Student: How does a binder grip a site made mostly of loops, where charged and polar groups sit beside exposed nonpolar side chains?

Tutor: It has to cover the nonpolar patches while giving nearby polar groups suitable partners. Here the target is a FixH family protein from Myxococcota, and the binder is a 65-residue helical minibinder. None of these binders has been made or tested, so all structures and binding effects are predictions.

Student: These are the starting sequences.

Target: MRRIALAVFAAVLPLAGACADDHHGGEDDPVNCAKETADEFVVGLQKTGTVLDVRLMSATPAPPNRGDNEWIIQVKTVSGAAPVTGATIEVTPFMPTHQHGTPVKATVESMPSAGEYKLKSVNLWMPGVWETTIEMMSSSGTDQVVYRFCIPS

Binder: MEELKKKIEEKFKRFREVSSSDEVEALQEYFDRLLNKSDNEENFIQFIEFLEEFIEKRRKELKKQ

Computed backbone of the complex, before any changes:
């Protein structure tokens, strides 16, 4: 009853519910980043985990945009602000509203400056809010942070 | 390479069946760019794996309705 399951009986059959997904929903609305809760890109945008601190020092393009993005981050310990070298870093873009990630696997390179890493092919292939999770495993600890950017149409 | 392209086309057809028009349009654009790049089989394999996971997840969600 609650579902208006209603919709159900009549429509059940034929036309499904292809979008069926959601039955009360129609097509997605156009993306309006002004309505979204998301980070605003600024050089040095900081996300602090439990033991590691991350700053987004560069984005190409800036701000992050649709397609492949290249980020440079600094990773330091929260206690003592020591650069974290030799970390294994995993980068996972994901769209919560659509519940999918990206077909592109980001790669990570250490930079000459201690604690700096280049994240290549951070792929945000459609407009909307993307949560890009950066997981870090290091001798200084294991942690993660999330950068949340809304990609305009 | 042709075999991978055929597999992607087959999977993309099924992706369309479980996806919104916005999702289809956006991912089609990526697929078109992939076809125009040099022949890097790893990218094609990654795309196939993504499509398979996407399709499977959406099919499970539809069954719950």
């Amino acid at each position: 009853m609650r579902r208006i399951a209603l919709a159900v009986f009549a429509a059940v059959l034929p036309l499904a519910g292809a979008c069926a997904d959601d039955h009360h929903g129609g097509e997605d609305d156009p993306v309006n980043c002004a309505k979204e809760t998301a980070d605003e890109f600024v050089v040095g945008l900081q996300k602090t985990g439990t033991v590691l601190d991350v700053r987004l020092m560069s984005a190409t393009p800036a701000p992050p945009n649709r397609g492949d993005n290249e980020w440079i981050i600094q990773v330091k310990t929260v206690s003592g602000a020591a650069p974290v070298t030799g970390a294994t870093i995993e980068v996972t873009p994901f769209m919560p509203t659509h519940q999918h990630g990206t077909p592109v696997k980001a790669t990570v390179e250490s930079m000459p400056s201690a604690g700096e890493y280049k994240l290549k092919s951070v792929n945000l292939w459609m407009p909307g809010v993307w949560e890009t999770t950066i997981e870090m495993m290091s001798s200084s600890g294991t942690d993660q942070v999330v950068y949340r950017f809304c990609i305009p149409s | 390479m042709e075999e991978l392209k055929k597999k992607i086309e087959e999977k993309f057809k099924r992706f369309r069946e479980v996806s919104s028009s916005d999702e289809v349009e956006a991912l089609q654009e990526y697929f078109d760019r992939l076809l125009n790049k040099s022949d890097n089989e790893e990218n094609f394999i990654q795309f196939i794996e993504f499509l398979e996971e996407f399709i499977e997840k959406r099919r499970k969600e539809l069954k719950k309705q």

Where do they meet?

Tutor: From the binder's second helix, E23 hydrogen-bonds to target H98, A26 and L27 lie against target W125, E29 forms a salt bridge with target R66, and Y30 covers target P103 and V104. From its third helix, F47, F50 and F54 line the target loop from H100 to P103, while K57 and R58 hydrogen-bond to that loop's backbone just upstream. Each mutant is built from and compared with the working design, the best so far.

Student: Should I expect S20V/L35I to leave binding intact, or change it?

Tutor: Expect a large change for the worse, with no reliable pose predicted. Binder S20, in a loop, only grazes target D28, and L35 in the second helix has no steady contact. Losing a hydroxyl or disturbing the helix might matter, but the contacts don't explain it.

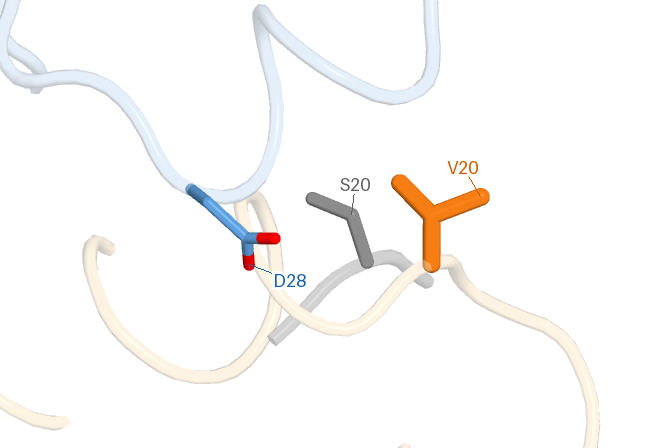
S20V is shown near target D28, with the old side chain gray, the new one orange and target residues blue. Here and below, any dashes link polar atoms that lie close in one sampled model; some don't hold up in repeat predictions, and the text doesn't count them.

Student: Is S21G/A26D/F47M predicted to bind more strongly?

Tutor: No, it appears to bind more weakly. Binder D26 gains a salt bridge and a backbone hydrogen bond to target R66, and M47 still meets target P103. But the pose shifts, and binder Y30 leaves target P103 for N123 and W125. Flexible glycine in the second helix or the lost ring at 47 could be responsible.

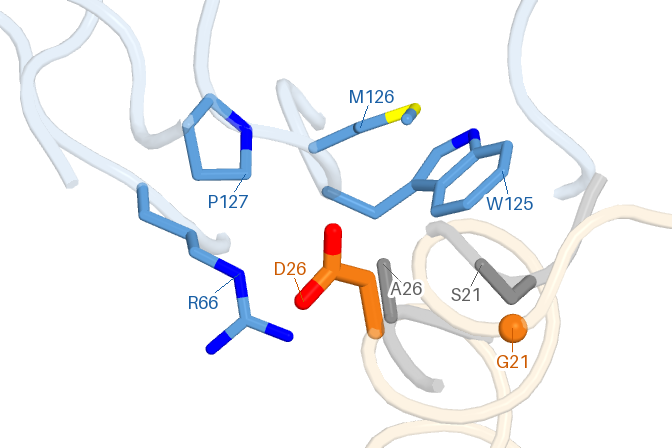
A26D and S21G are shown with target R66, W125, M126 and P127.

Student: Does E9R/S20T/A26D sacrifice binding strength?

Tutor: No, predicted strength improves, and this becomes the working design. Binder D26 keeps alanine's packing against target W125 and M126 and again pairs with target R66. Neither R9, in the first helix, nor T20 makes steady contact. The new charge pair is the likeliest cause, though it isn't isolated.

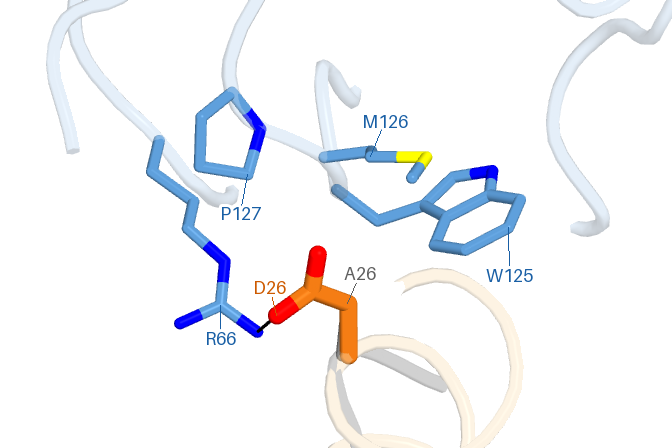
A26D is shown with target R66, W125, M126 and P127.

Student: Would L27E/E29D leave binding intact?

Tutor: No, the prediction is far worse, and the binder finds no dependable placement. Glutamate puts a charge where binder L27 covers target W125, and the shorter aspartate at 29 may not reach target R66. Either could be costly.

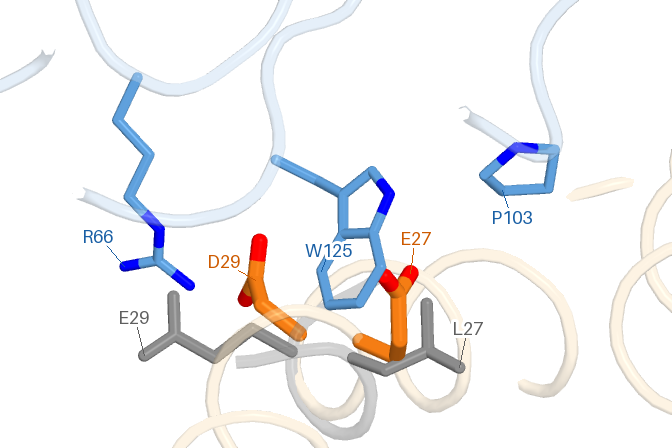
L27E and E29D are laid onto the earlier pose, with target R66, P103 and W125.

Student: Is E29Q/F54N expected to bind more strongly?

Tutor: No, it appears much weaker, with no convincing complex. Glutamine lacks the charge for binder E29's salt bridge to target R66, and asparagine removes the ring that binder F54 rests on target H100.

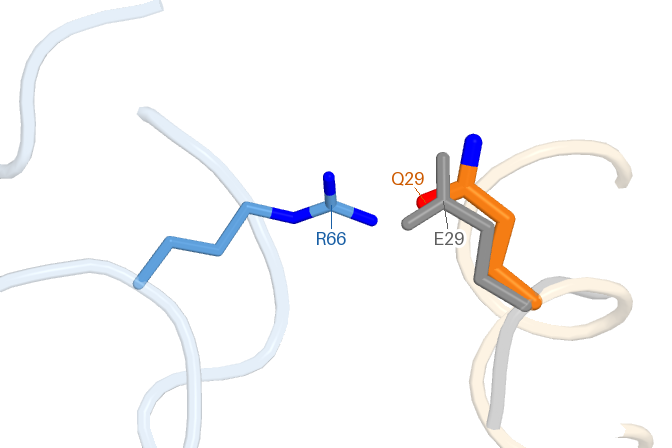
E29Q is laid onto the earlier pose beside target R66.

Student: Does S21H/F50T/F54Q cost binding strength?

Tutor: Yes, heavily in the prediction, and the pose becomes uncertain. Binder S21 only brushes target D28, but F50 spans target G101, T102, P103 and W125, with F54 next along on H100. Smaller polar side chains probably leave that surface poorly covered.

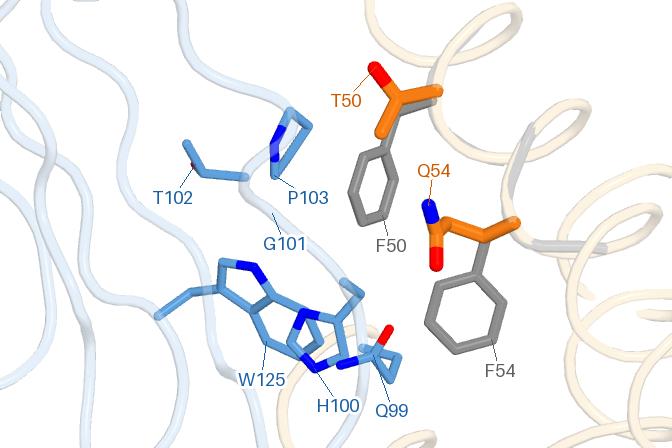
F50T and F54Q are laid onto the earlier pose, with target Q99 through P103 and W125.

Student: Should I expect S21D/E23D/R58V to change binding?

Tutor: Yes, predicted binding is far worse. Shortened to aspartate, binder residue 23 loses its hydrogen bond to target H98. V58 cannot replace arginine's bond to the H98 backbone, and D21 finds no steady partner. The binder shifts and loses E29's salt bridge to target R66. New contacts, including binder R33 with target D68, apparently don't compensate.

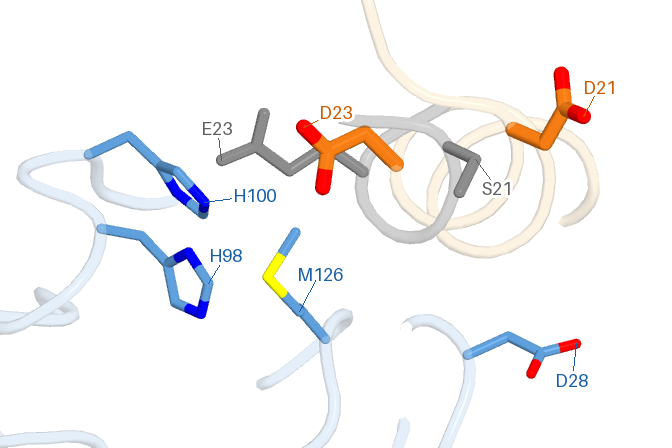
E23D and S21D are shown with target D28, H98, H100 and M126.

Student: Is F50M/F54Y/E61N predicted to bind more strongly?

Tutor: No, it looks much weaker and has no settled pose. Binder E61 hardly reaches target Q99, so I suspect the other substitutions. Methionine lacks F50's flat face against the target's G101 to P103 stretch, and tyrosine adds a hydroxyl that may not fit beside target H100.

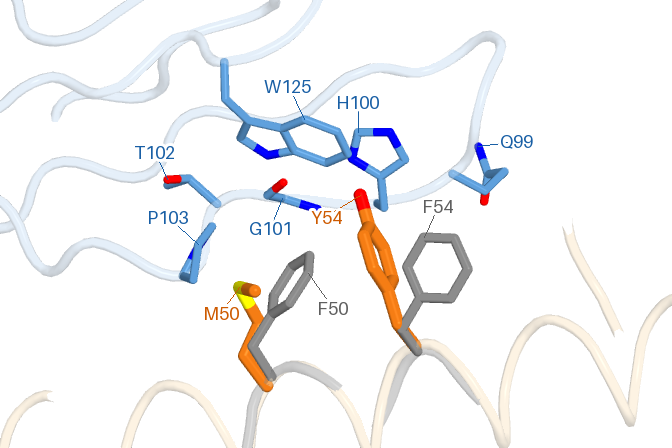
F50M and F54Y are laid onto the earlier pose, with target Q99 through P103 and W125.

Student: Does E23D/L27F/E61D sacrifice strength?

Tutor: Yes, the predicted loss is large, leaving no trustworthy pose. Aspartate at binder position 23 may again fall short of target H98, while phenylalanine may crowd leucine's place on target W125. Position 61 has little contact to lose.

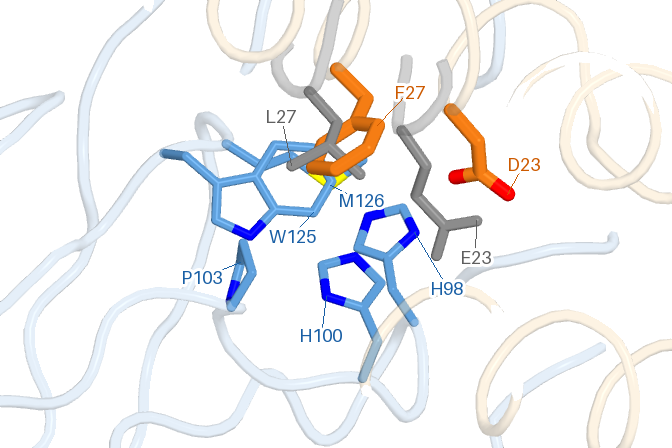
E23D and L27F are shown with target H98, H100, P103, W125 and M126.

Student: Should E29Q/Q46I leave binding intact, or change it?

Tutor: Change it for the worse, the prediction says. In the binder's third helix, I46 packs against target P103 and K105, which glutamine only skims. However, Q29 loses the salt bridge to target R66, the pose moves, and binder E23 lets go of target H98. The added packing seems not to repay those losses.

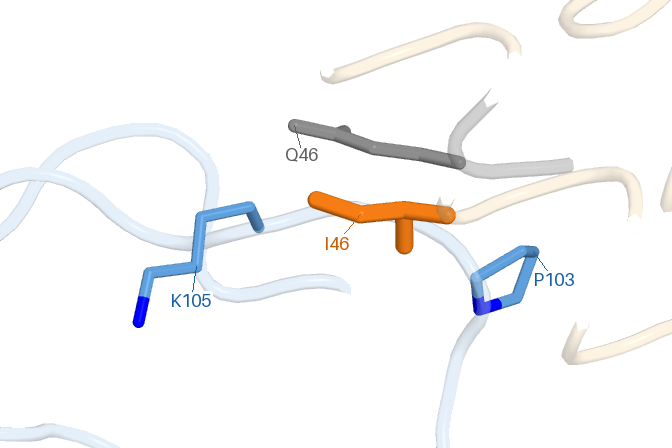
Q46I is shown with target P103 and K105.

Student: Is D22T/D26E/L27Y predicted to bind more strongly?

Tutor: No, far more weakly, with no credible arrangement. Removing binder D22's charge near target D28 looks helpful on paper. But glutamate lengthens the side chain paired with target R66, and tyrosine brings a bulky ring to target W125. Crowding there is one possibility.

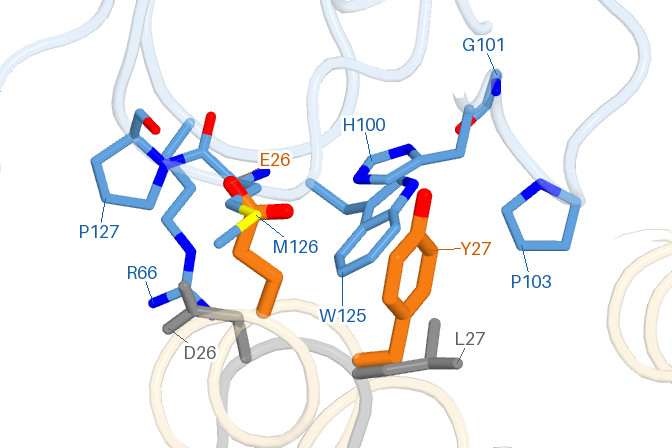
L27Y and D26E are laid onto the earlier pose, with target R66, H100, P103, W125 and M126.

Student: Does S21A/L27Y/E29N give up binding strength?

Tutor: Yes, a great deal is predicted to go, along with any clear pose. Binder S21 has little contact, but tyrosine again replaces leucine against target W125, and short, neutral asparagine cannot form E29's salt bridge with target R66.

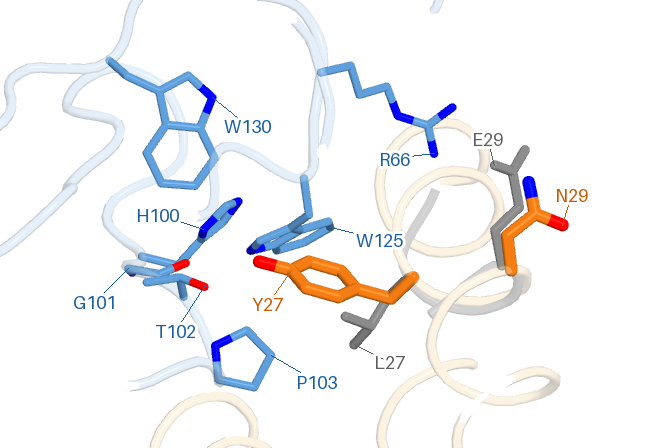
L27Y and E29N are laid onto the earlier pose, with target R66, H100 through P103 and W125.

Student: Should I expect E23L/D26E/L27N to change binding?

Tutor: Yes, much for the worse, and the modelled binder has no secure position. Leucine's side chain cannot hydrogen-bond to target H98, asparagine is a poor nonpolar partner for target W125, and glutamate alters the reach to target R66. Their separate costs are unknown.

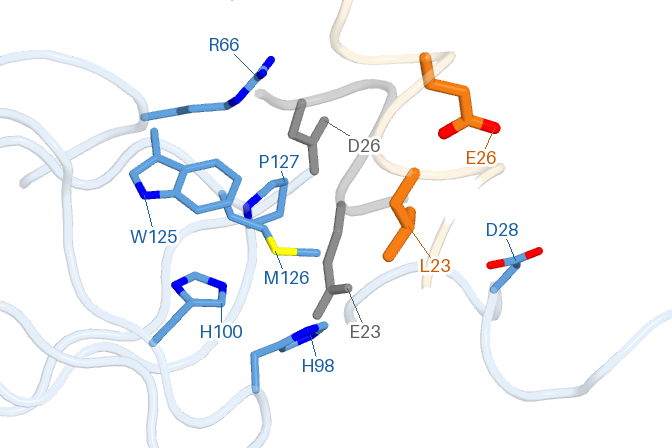
E23L and D26E are laid onto the earlier pose, with target R66, H98, H100, W125 and M126.

Student: Is D22P/Q46N/F47L expected to bind more strongly?

Tutor: No, it appears far weaker, and its placement is unresolved. Proline removes a charge near target D28 but constrains the backbone early in the binder's second helix. Leucine takes away the ring on target P103. Binder Q46 makes only glancing contact, so it is a less obvious suspect.

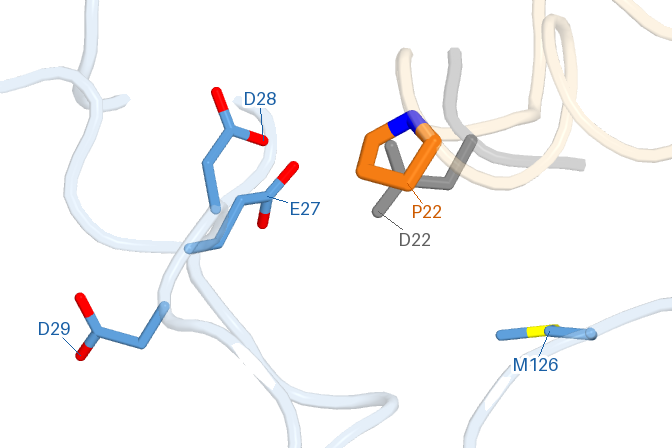
D22P is shown with target E27, D28, D29 and M126.

Student: Does E23V/Q46E sacrifice strength?

Tutor: Yes, predicted strength drops sharply, and no firm pose emerges. Valine lacks both the reach and the carboxylate that binder E23 offers target H98. Glutamate at 46 might attract target K105, but there is no sign of a rescue.

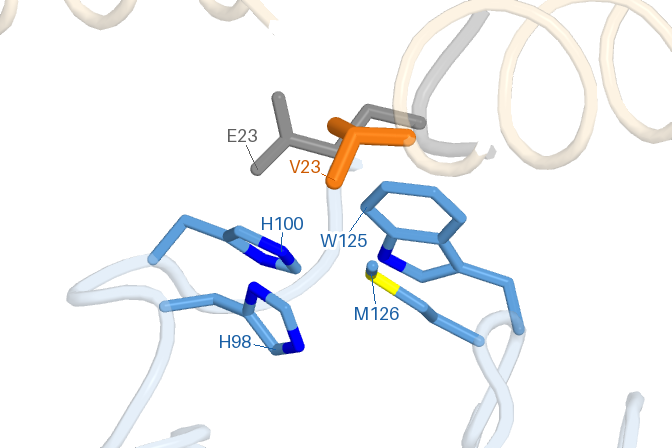
E23V is shown with target H98, H100, W125 and M126.

Student: Would L27W/Q46V leave binding intact, or change it?

Tutor: Predicted binding changes for the worse. Binder W27 extends beyond leucine's contact with target W125 to cover H100 through P103, but in a different pose: binder residue 46 moves from target P103 and K105 to W125, M126 and P127. The large ring may not fit the original arrangement.

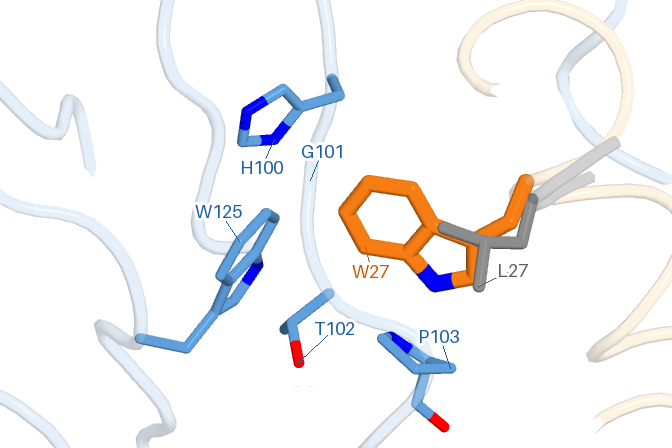
L27W is shown with the old binder laid onto the new pose, beside target H100 through P103 and W125.

Student: Is D26Y/Q46N predicted to bind more strongly?

Tutor: Yes, much more strongly, and it becomes the working design. Binder Y26 gives up aspartate's salt bridge and hydrogen bond but packs against target R66, W125, M126 and P127. Binder L27 also gains target P103. Since N46 stays as marginal as glutamine, the ring probably drives the gain, suggesting this patch favors broad packing over a charge pair.

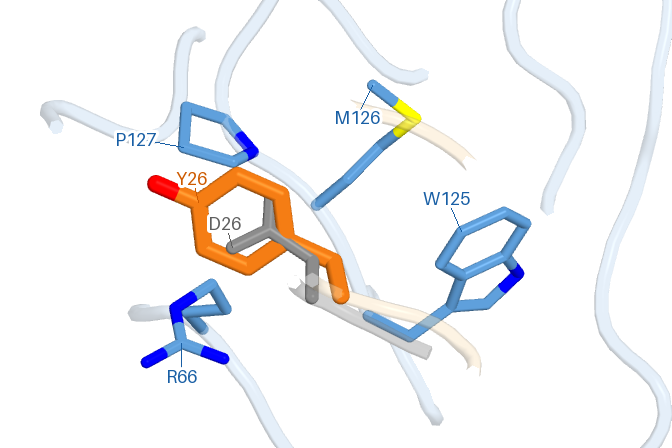
D26Y is shown with target R66, W125, M126 and P127.

Student: Does S21N/E25D sacrifice binding strength?

Tutor: Yes, predicted strength falls. Binder residue 21 loses its light touch on target G26 and E27, residue 25 has no steady contact either way, and the pose shifts. The contacts explain little, though both new residues generally suit a helix interior less well.

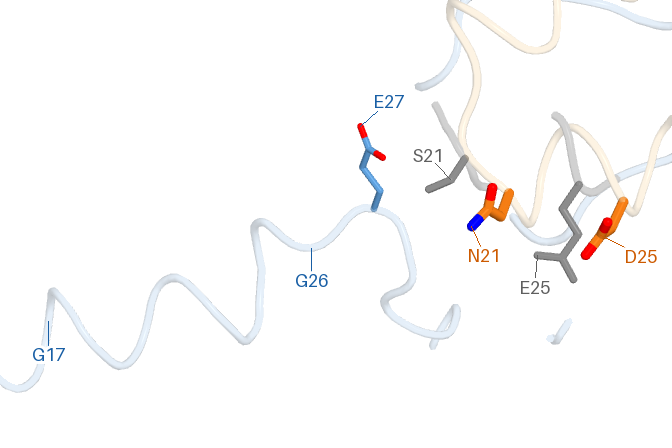
S21N and E25D are shown with target G17, G26 and E27.

Student: Should I expect D22S/L34I/N40D to leave binding intact, or change it?

Tutor: Change it for the better, in the prediction, so it becomes the working design. Binder D22 sits close to the like charges of target E27 and D28, whereas serine hydrogen-bonds to D28. Neither I34 in the second helix nor D40 in a loop holds a contact, so replacing repulsion with a hydrogen bond is the likely reason.

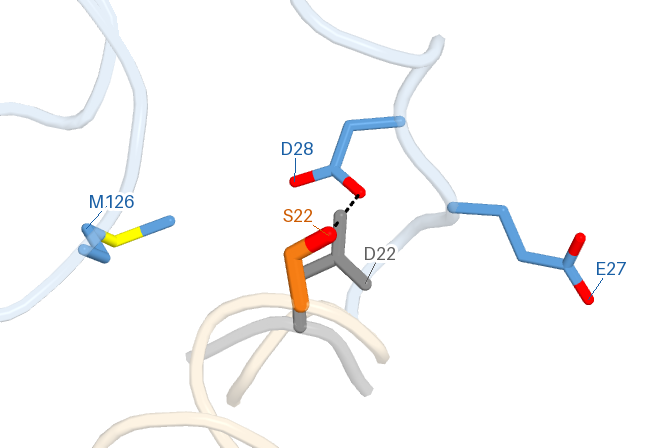
D22S is shown with target E27, D28 and M126.

Student: Which design comes out best overall?

Tutor: That one, which carries E9R/S20T/D22S/A26Y/L34I/N40D/Q46N relative to the start. Its predicted binding is far better than the starting design's, and its modelled interface is confident.

Final binder: MEELKKKIREKFKRFREVSTSSEVEYLQEYFDRILNKSDDEENFINFIEFLEEFIEKRRKELKKQ

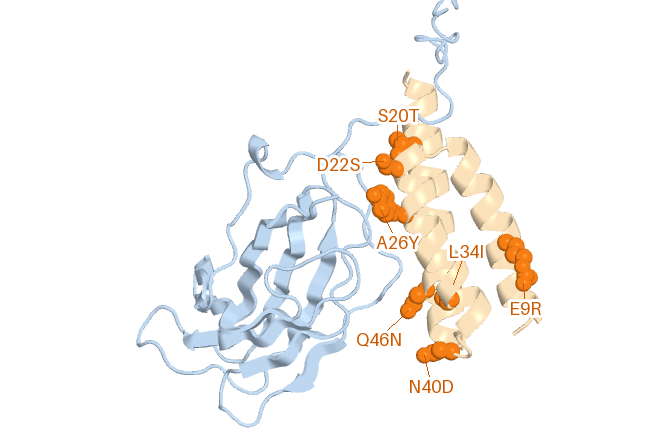
The final complex is shown with the target pale blue, the binder pale orange and side chains that differ from the start as orange spheres.

Student: So what does this target want from a binder?

Tutor: The predictions favor a nonpolar center with well-placed polar groups around it. On the binder, that means tyrosine at 26 against target R66 and W125 through P127, leucine at 27 on target P103 and W125, and the rings of Y30, F47, F50 and F54 along target H100 to V104.

Around these, they favor long glutamates at binder positions 23 and 29, reaching target H98 and R66, with K57 and R58 bonding to the backbone of target Q99 and H98. Small hydroxyl side chains at binder positions 20 and 22 suit target D28, and both hydrogen-bond to it in the final model.

They disfavor a negative charge at 22, shortening or neutralizing the two glutamates, replacing the phenylalanines, and putting polar or bulky aromatic residues at 27. Because every mutant combines substitutions, each preference remains an inference.